The site on ComFB, a competence protein from Bacillaceae, poses a problem of mixed chemistry. It is mostly helical, and its hydrophobic side chains lie among polar and charged ones. A binder has to cover the greasy parts without stranding the polar groups away from water.

Target sequence: MIVNAMERIMKDLLDEYQNRLQLTCTCNECLDDILALTLNKTEPRYVTKEEKIMFIKAEFVDKQEMTSLLVKLAECAKIVSDRPLCQKQQKRNDSNHLSYL

Starting nanobody (VHH): QVQLQESGGGLVQAGGSLRLSCAASGHTSLIQMVGWFRQAPGKEREFVGAIVIILDVASYADSVKDRFTISRDNAKNTVYLEMNNLKPEDTAVYYCAATGELNAEIGNRRVYDYWGQGTQVTVSS

Computed backbone of the complex, before any changes:
Amino acid sequence: MIVNAMERIMKDLLDEYQNRLQLTCTCNECLDDILALTLNKTEPRYVTKEEKIMFIKAEFVDKQEMTSLLVKLAECAKIVSDRPLCQKQQKRNDSNHLSYL
Amino acid sequence: QVQLQESGGGLVQAGGSLRLSCAASGHTSLIQMVGWFRQAPGKEREFVGAIVIILDVASYADSVKDRFTISRDNAKNTVYLEMNNLKPEDTAVYYCAATGELNAEIGNRRVYDYWGQGTQVTVSS
């Protein structure tokens, strides 16, 4: 079984820093959008065993590299927060615009 | 739009401590990252550390890790560099820098749009 270690690492970072990111929507769709955008900006780190994720995590012990991951996460969180695409937010936005014509 | 002014530099003996301040004025709500850089005579300006404001997370160059700490006082629009266990090789002009854009290359001086005038730190033997 092949696993991208960055999926687990980035999910853990999003969970840890969620309250600092000032998200406008915390539904699963928005969180998944943030995670997907961030992973697409991050080089994948494939491993063949889940226990090896810890070794990949250790490579980010350098605070500068870990902070760089967090900055990417914050950039993507802002993109989603500025224009959420979840069904809940899309319905609300459309209703508000239509009510004024 | 943003002006930065460093202060707190001076002469200190090896093993001593010093705290630098970076006071920001102007459109300070735009600042997303604040970095500290230093330049010794005849050398290029090098990264010391930075803080990402929204995350309240700081990162440091390996040479100063565990000796230097970045903190901030939001009410005063001021970022501090606390330097402990100073060594003669820490002698340099220290600059604070800021940018209004998040960028993952936090140690790259080209990312920073605003710069202070610098403050001299001299560490004697």

Residues are numbered sequentially along each chain, not by an antibody scheme. All structures and binding outcomes here are predicted by computation, and none is measured.

At the start, the binder's CDR2 lies against target Tyr17, Arg20, Gln22, Thr67, Leu70 and Val71. Its CDR3 meets target Gln64, Thr67, Ser68, Val71, Lys72 and Ala74. Each candidate makes one or more swaps in the binder and is compared with the baseline, the best design up to that point.

## Candidate 1: positions 103 and 104

The CDR3 pair p.Asn103Leu/p.Ala104His scores far below the baseline. Binder Asn103 only grazes target Val71 and Glu75, whereas Ala104 sits against target Ser68, Val71 and Lys72, with a backbone hydrogen bond to Ser68. The candidate has no reliable pose. Histidine may be too bulky for so close a fit, but the two swaps cannot be separated here.

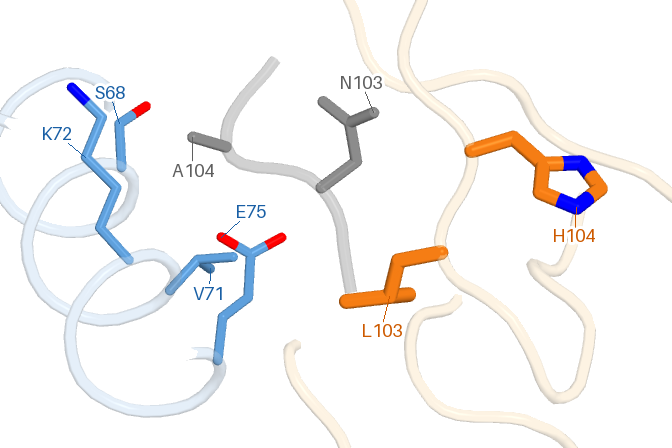
Swaps p.Asn103Leu/p.Ala104His laid onto the baseline pose near target Ser68, Val71, Lys72 and Glu75, with old side chains gray, new ones orange and target residues blue. Only one of the repeated predictions is pictured each time, with dashes for its possible hydrogen bonds; the text follows the consensus of the predictions, so the two can differ.

## Candidate 2: position 103

On its own, p.Asn103Val gives a poorer predicted binder. The model cannot place it with confidence, which asparagine's faint contact with target Val71 and Glu75 does not explain. Asparagine may help shape the loop in a way that a hydrophobic residue cannot.

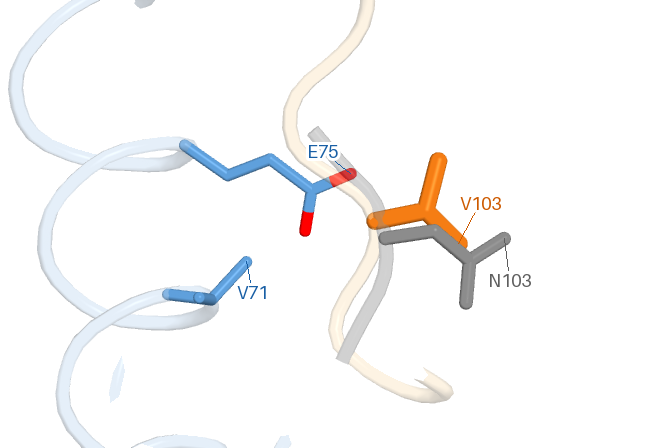
Swap p.Asn103Val beside target Val71 and Glu75.

## Candidate 3: position 102

With p.Leu102Gly, the nanobody is far less likely to bind, by the model. The CDR3 leucine rests on target Ala74, and no dependable pose emerges without it. Glycine probably leaves that small hydrophobic patch uncovered while also loosening the loop.

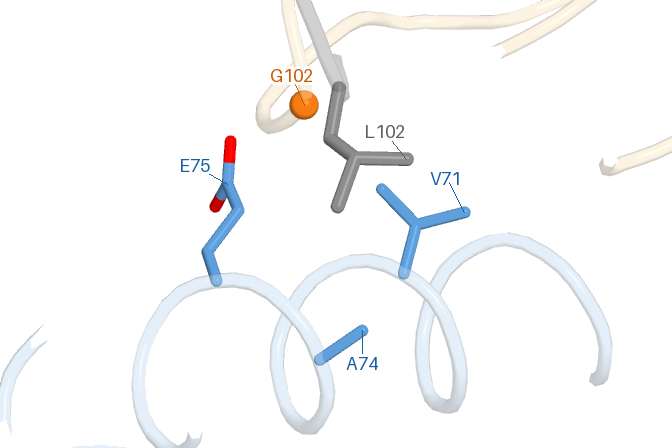
Swap p.Leu102Gly laid onto the baseline pose near target Val71, Ala74 and Glu75.

## Candidate 4: positions 57 and 106

Predicted binding is about unchanged by p.Val57Met/p.Ile106Leu. In CDR2, Val57 touches target Tyr17, Thr67 and Leu70, while methionine keeps only Leu70. In CDR3, Ile106 meets target Gln64 and Thr67, while leucine just brushes Thr67. Binder Ala104 also loses its hydrogen bond to target Ser68. The thinner contacts do not explain the level result, and the baseline stays.

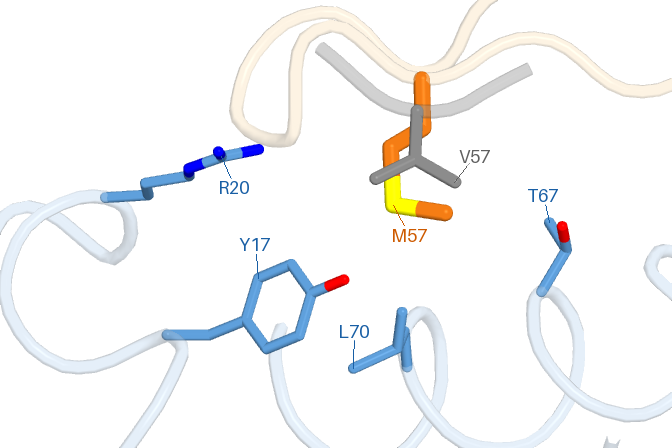
Swap p.Val57Met among target Tyr17, Arg20, Thr67 and Leu70.

## Candidate 5: position 106

The swap p.Ile106Met scores level with the baseline and is not kept. Methionine holds on to target Thr67 and trades Gln64 for Val71. Elsewhere, the backbones of binder Ala58 and Tyr60 gain hydrogen bonds to target Thr67 and Gln64, respectively, and binder Lys65 settles against Gln64. Additional contacts do not necessarily improve a prediction.

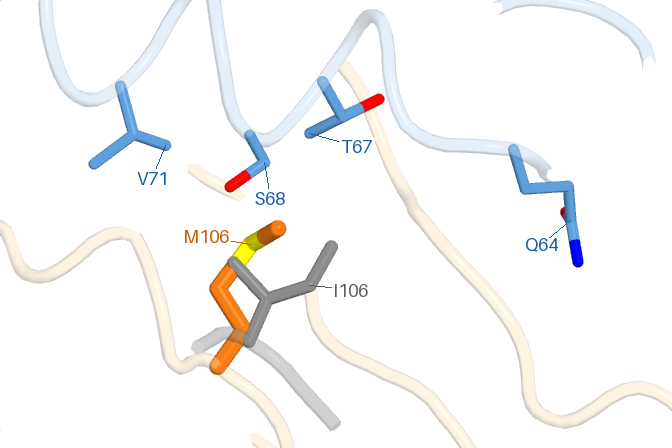
Swap p.Ile106Met near target Gln64, Thr67, Ser68 and Val71.

## Candidate 6: position 55

In CDR2, p.Leu55Tyr is predicted to destabilize the complex severely. Leucine lies against target Leu70, and its backbone hydrogen-bonds to target Arg20. With tyrosine the pose becomes uncertain. A broad, rigid ring may not fit where leucine does while leaving the backbone in reach of its partner.

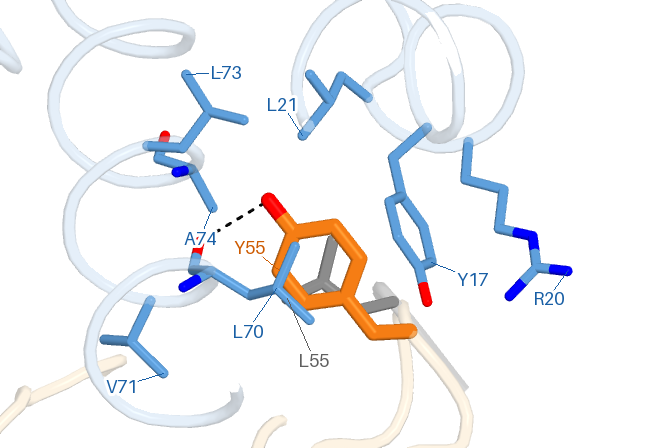
Swap p.Leu55Tyr among target Tyr17, Arg20, Leu21, Leu70, Val71 and Ala74.

## Candidate 7: position 54

Next door, p.Ile54Leu makes no real difference to predicted affinity. Both isomers lean on Gln22, in a target loop, so this contact seems indifferent to where the side chain branches. The baseline keeps isoleucine.

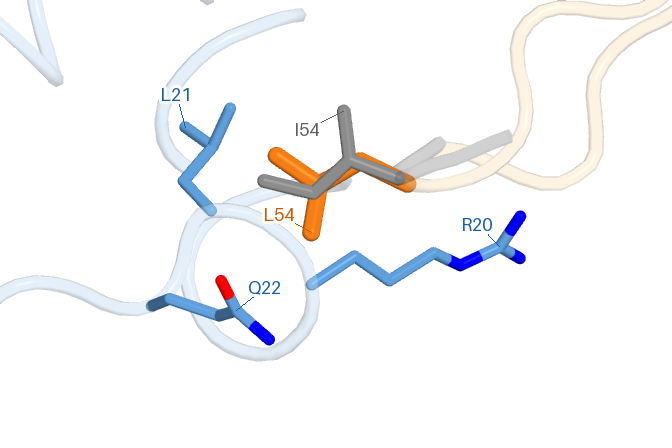
Swap p.Ile54Leu beside target Arg20, Leu21 and Gln22.

## Candidate 8: positions 30 and 58

Together, p.Leu30Ser/p.Ala58Thr score above the baseline, and both swaps are carried forward. Position 30, in CDR1, has no lasting target contact as either residue. In CDR2, Ala58 only skims target Lys63 and Thr67, whereas Thr58 makes a backbone hydrogen bond to Thr67. Binder Ile106 shifts from target Gln64 to Val71.

Threonine's branched side chain favors an extended backbone and may steady the new bond. However, the same bond appears in candidate 5 without benefit, and neither swap is tested alone, so the credit stays with the pair.

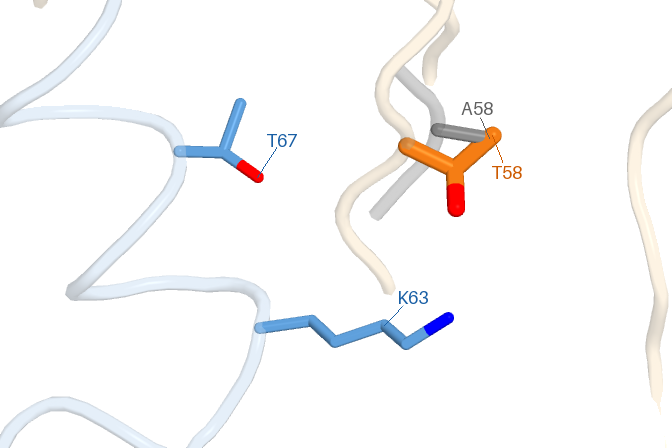
Swap p.Ala58Thr beside target Lys63 and Thr67.

## Candidate 9: position 55

Applied to the new baseline, p.Leu55Tyr is expected to reduce affinity. The leucine still has its contact with target Leu70 and its backbone bond to Arg20, and tyrosine again yields no trustworthy pose. The drop is smaller than in candidate 6, but seeing it in both backgrounds points to a local misfit.

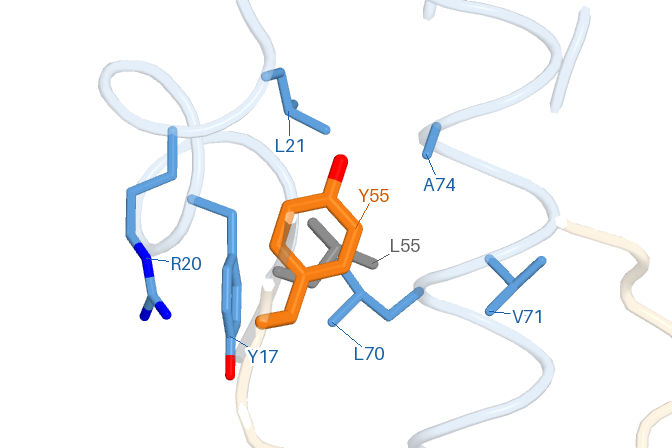
Swap p.Leu55Tyr on the updated baseline, near target Tyr17, Arg20, Leu21 and Leu70.

## Candidate 10: positions 57 and 104

The combination p.Val57Pro/p.Ala104Gly makes a much poorer predicted binder, with no settled pose. Binder Val57 ordinarily covers target Tyr17, Thr67 and Leu70. Ala104 touches target Val71 and Lys72 and bonds through its backbone to Ser68. Proline constrains the backbone and removes an amide hydrogen, while glycine adds flexibility and removes a methyl group. Either could be responsible.

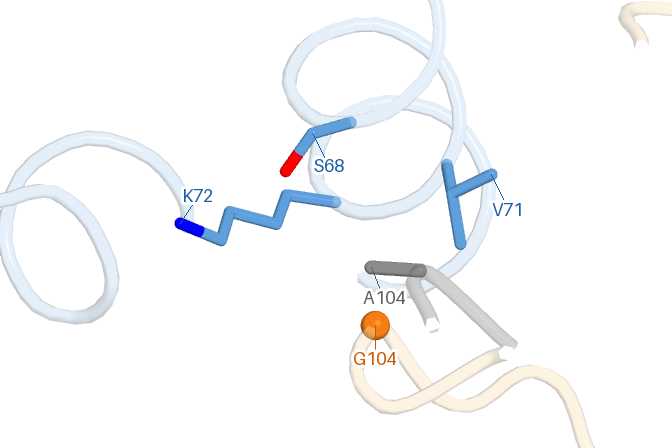
Swap p.Ala104Gly against target Ser68, Val71 and Lys72.

## Candidate 11: position 104

The single swap p.Ala104Leu falls far below the baseline in the prediction. Alanine's close approach to target Ser68, Val71 and Lys72 gives way to an unresolved pose. Leucine could in principle pair well with a valine, so the likely obstacle is lack of room between loop and helix.

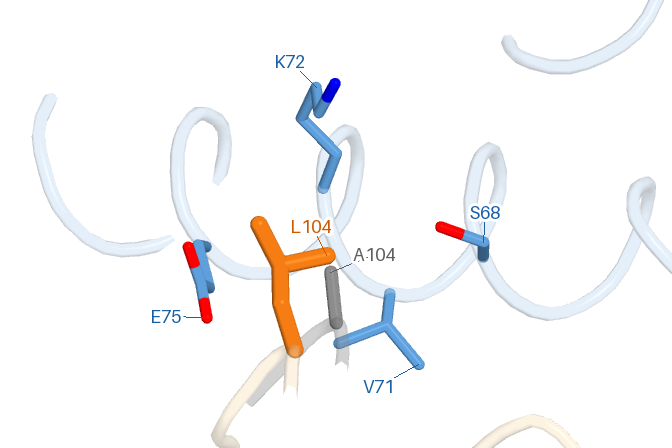
Swap p.Ala104Leu near target Ser68, Val71, Lys72 and Glu75.

## Candidate 12: position 55

By the model, p.Leu55Trp leaves the nanobody much less likely to bind. No convincing arrangement replaces leucine's hold on target Leu70 and Arg20. Tryptophan is larger still than tyrosine, which supports the inference that this spot suits an aliphatic side chain better than a large ring.

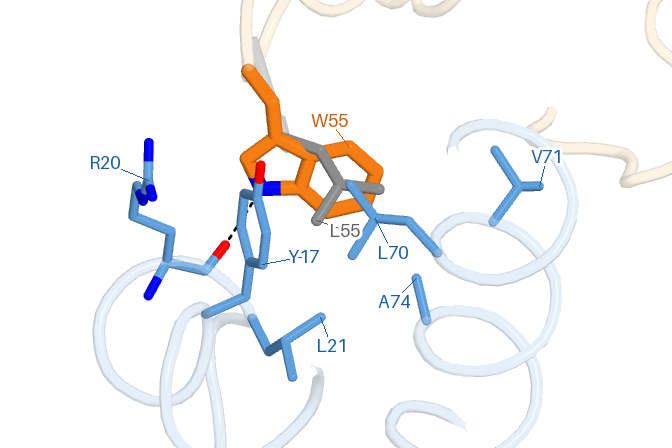
Swap p.Leu55Trp among target Tyr17, Arg20, Leu21, Leu70, Val71 and Ala74.

## Candidate 13: position 106

In CDR3, p.Ile106Phe is predicted to stabilize the complex and joins the baseline. Isoleucine touches target Thr67 and Val71, and phenylalanine adds Ser68. Binder Lys65 gains a hydrogen bond to the backbone of target Asp62, while binder Ala104 loses its bond to Ser68. A flat ring plausibly covers this turn of helix more fully than isoleucine, leucine or methionine can.

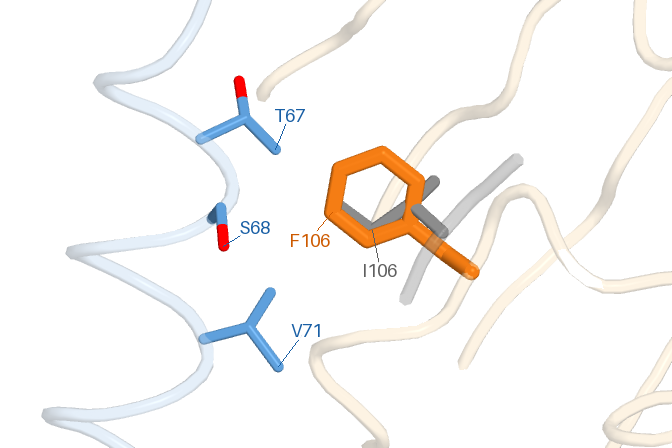
Swap p.Ile106Phe over target Thr67, Ser68 and Val71.

## Candidate 14: position 57

With p.Val57Glu, the candidate scores below the baseline. Glutamate keeps valine's contacts with target Tyr17 and Leu70, hydrogen-bonds to Tyr17 and forms salt bridges with target Arg20 and Lys63. Binder Leu55 also gains target Val71 and Ala74.

However, position 57 no longer touches target Thr67, binder Thr58 loses its bond to that residue, and binder Lys65 lets go of target Asp62 and Gln64. The salt bridges may not repay those losses plus the cost of stripping water from a carboxylate beside Leu70.

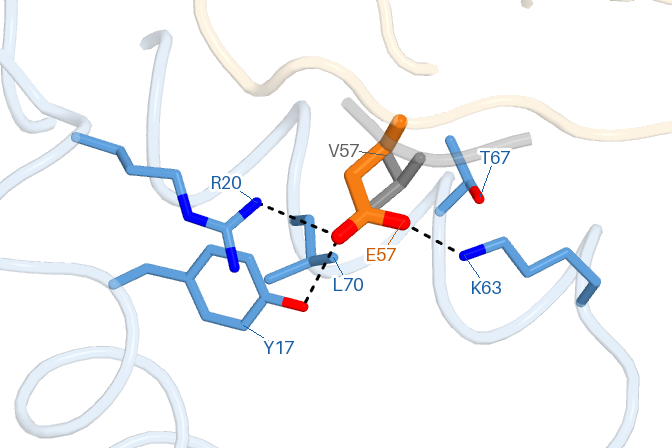
Swap p.Val57Glu among target Tyr17, Arg20, Lys63, Thr67 and Leu70.

## Candidate 15: position 102

The swap p.Leu102Tyr is expected to enhance affinity and is carried forward. Tyrosine keeps leucine's contact with target Ala74 and extends to Glu75. Binder Met33 now meets target Val71, and Leu55 rests on target Arg20 and Leu21. Three contacts lapse: binder Val52 with target Val71, Val57 with target Thr67, and the bond from Lys65 to target Asp62.

Taken with the glycine result, this suggests that position 102 rewards surface coverage. A ring with a polar tip is a reasonable match for a hydrophobic patch bordered by glutamate.

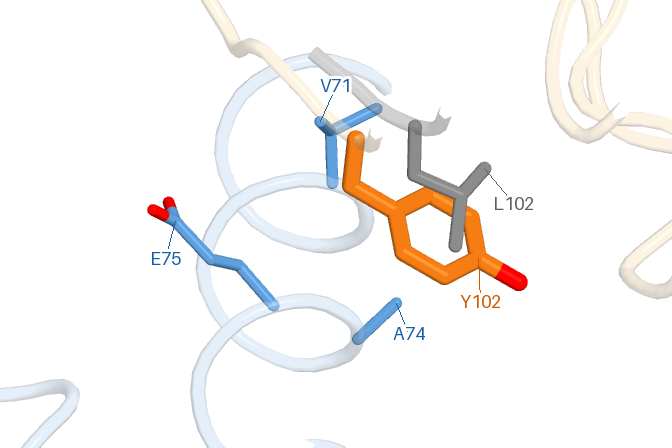
Swap p.Leu102Tyr near target Val71, Ala74 and Glu75.

## Candidate 16: position 104

Introducing p.Ala104Gln is predicted to destabilize the complex greatly. In this baseline, alanine touches only target Lys72. Glutamine retains that contact and adds hydrogen bonds to target Ser68 and Lys72, so the contacts do not account for the drop. As with leucine, fitting a longer side chain may strain the loop.

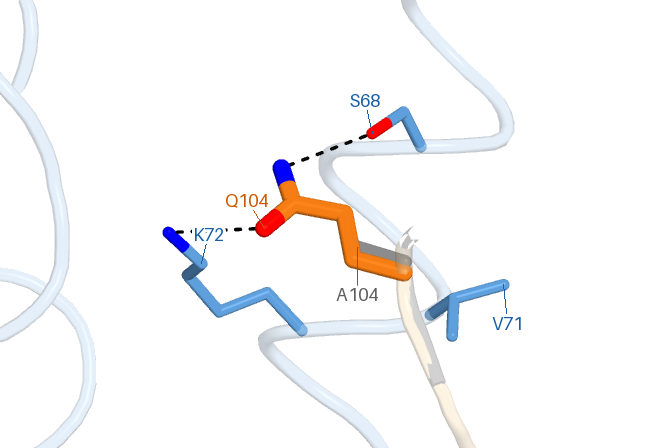
Swap p.Ala104Gln against target Ser68, Val71 and Lys72.

## Candidate 17: positions 59 and 104

The pair p.Ser59Thr/p.Ala104Ser is a poorer predicted binder than the baseline. CDR2 position 59 touches target Thr67 either way, and Ser104 adds target Ser68 and Val71 to alanine's Lys72 contact. Binder Val57 regains target Thr67, while Leu55 loses target Leu21. These shifts offer no clear explanation, and neither swap can be blamed alone.

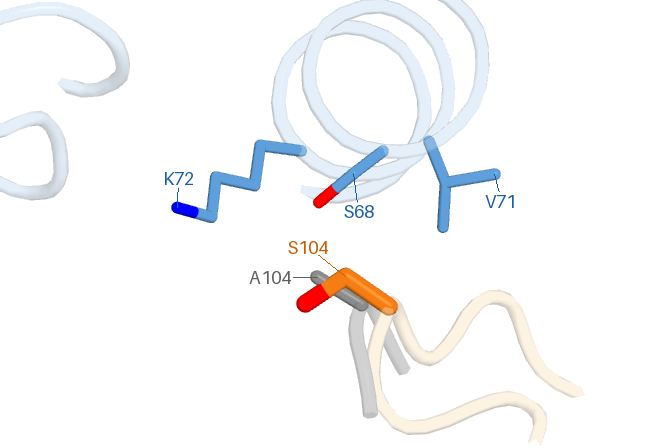
Swap p.Ala104Ser beside target Ser68, Val71 and Lys72.

## The final design and what the site favors

The best design is candidate 15, which carries p.Leu30Ser/p.Ala58Thr/p.Leu102Tyr/p.Ile106Phe. It scores far above the starting nanobody, although confidence in its predicted interface is only moderate.

Final sequence: QVQLQESGGGLVQAGGSLRLSCAASGHTSSIQMVGWFRQAPGKEREFVGAIVIILDVTSYADSVKDRFTISRDNAKNTVYLEMNNLKPEDTAVYYCAATGEYNAEFGNRRVYDYWGQGTQVTVSS

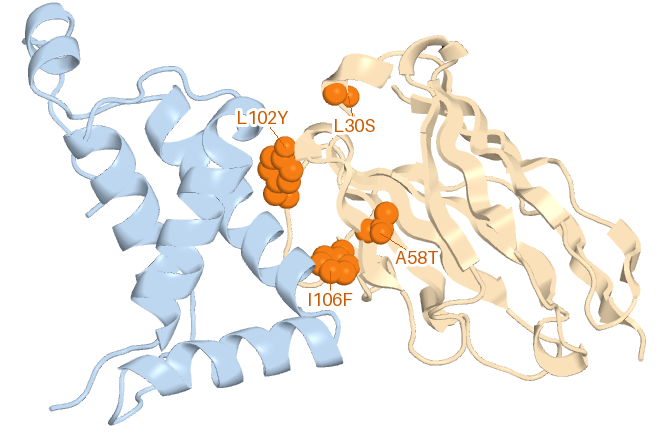
The final complex, with the target pale blue, the binder pale orange and side chains that differ from the start as orange spheres.

In CDR3, the predictions favor aromatic rings on either side of a small residue. Binder Tyr102 covers target Ala74 and Glu75, and Phe106 spans target Thr67, Ser68 and Val71. Between them, Asn103 is best left in place and position 104, against target Lys72, does best as alanine. Every candidate that replaces this alanine scores lower, although only leucine and glutamine are tested alone.

In CDR2, the predictions favor aliphatic side chains. Binder Leu55 fits against target Arg20, Leu21 and Leu70, Val57 meets target Tyr17 and Leu70, and either isoleucine or leucine serves at position 54. Backbone hydrogen bonds run from binder Leu55 to target Arg20, from Thr58 (adopted together with Ser30) to target Thr67, and from framework Tyr60 to target Gln64.

The model argues against large rings at binder position 55, glutamate at 57, glycine at 102, valine at 103 and long side chains at 104. At this site, the predictions appear to reward a well-fitting shape more reliably than an extra hydrogen bond or salt bridge.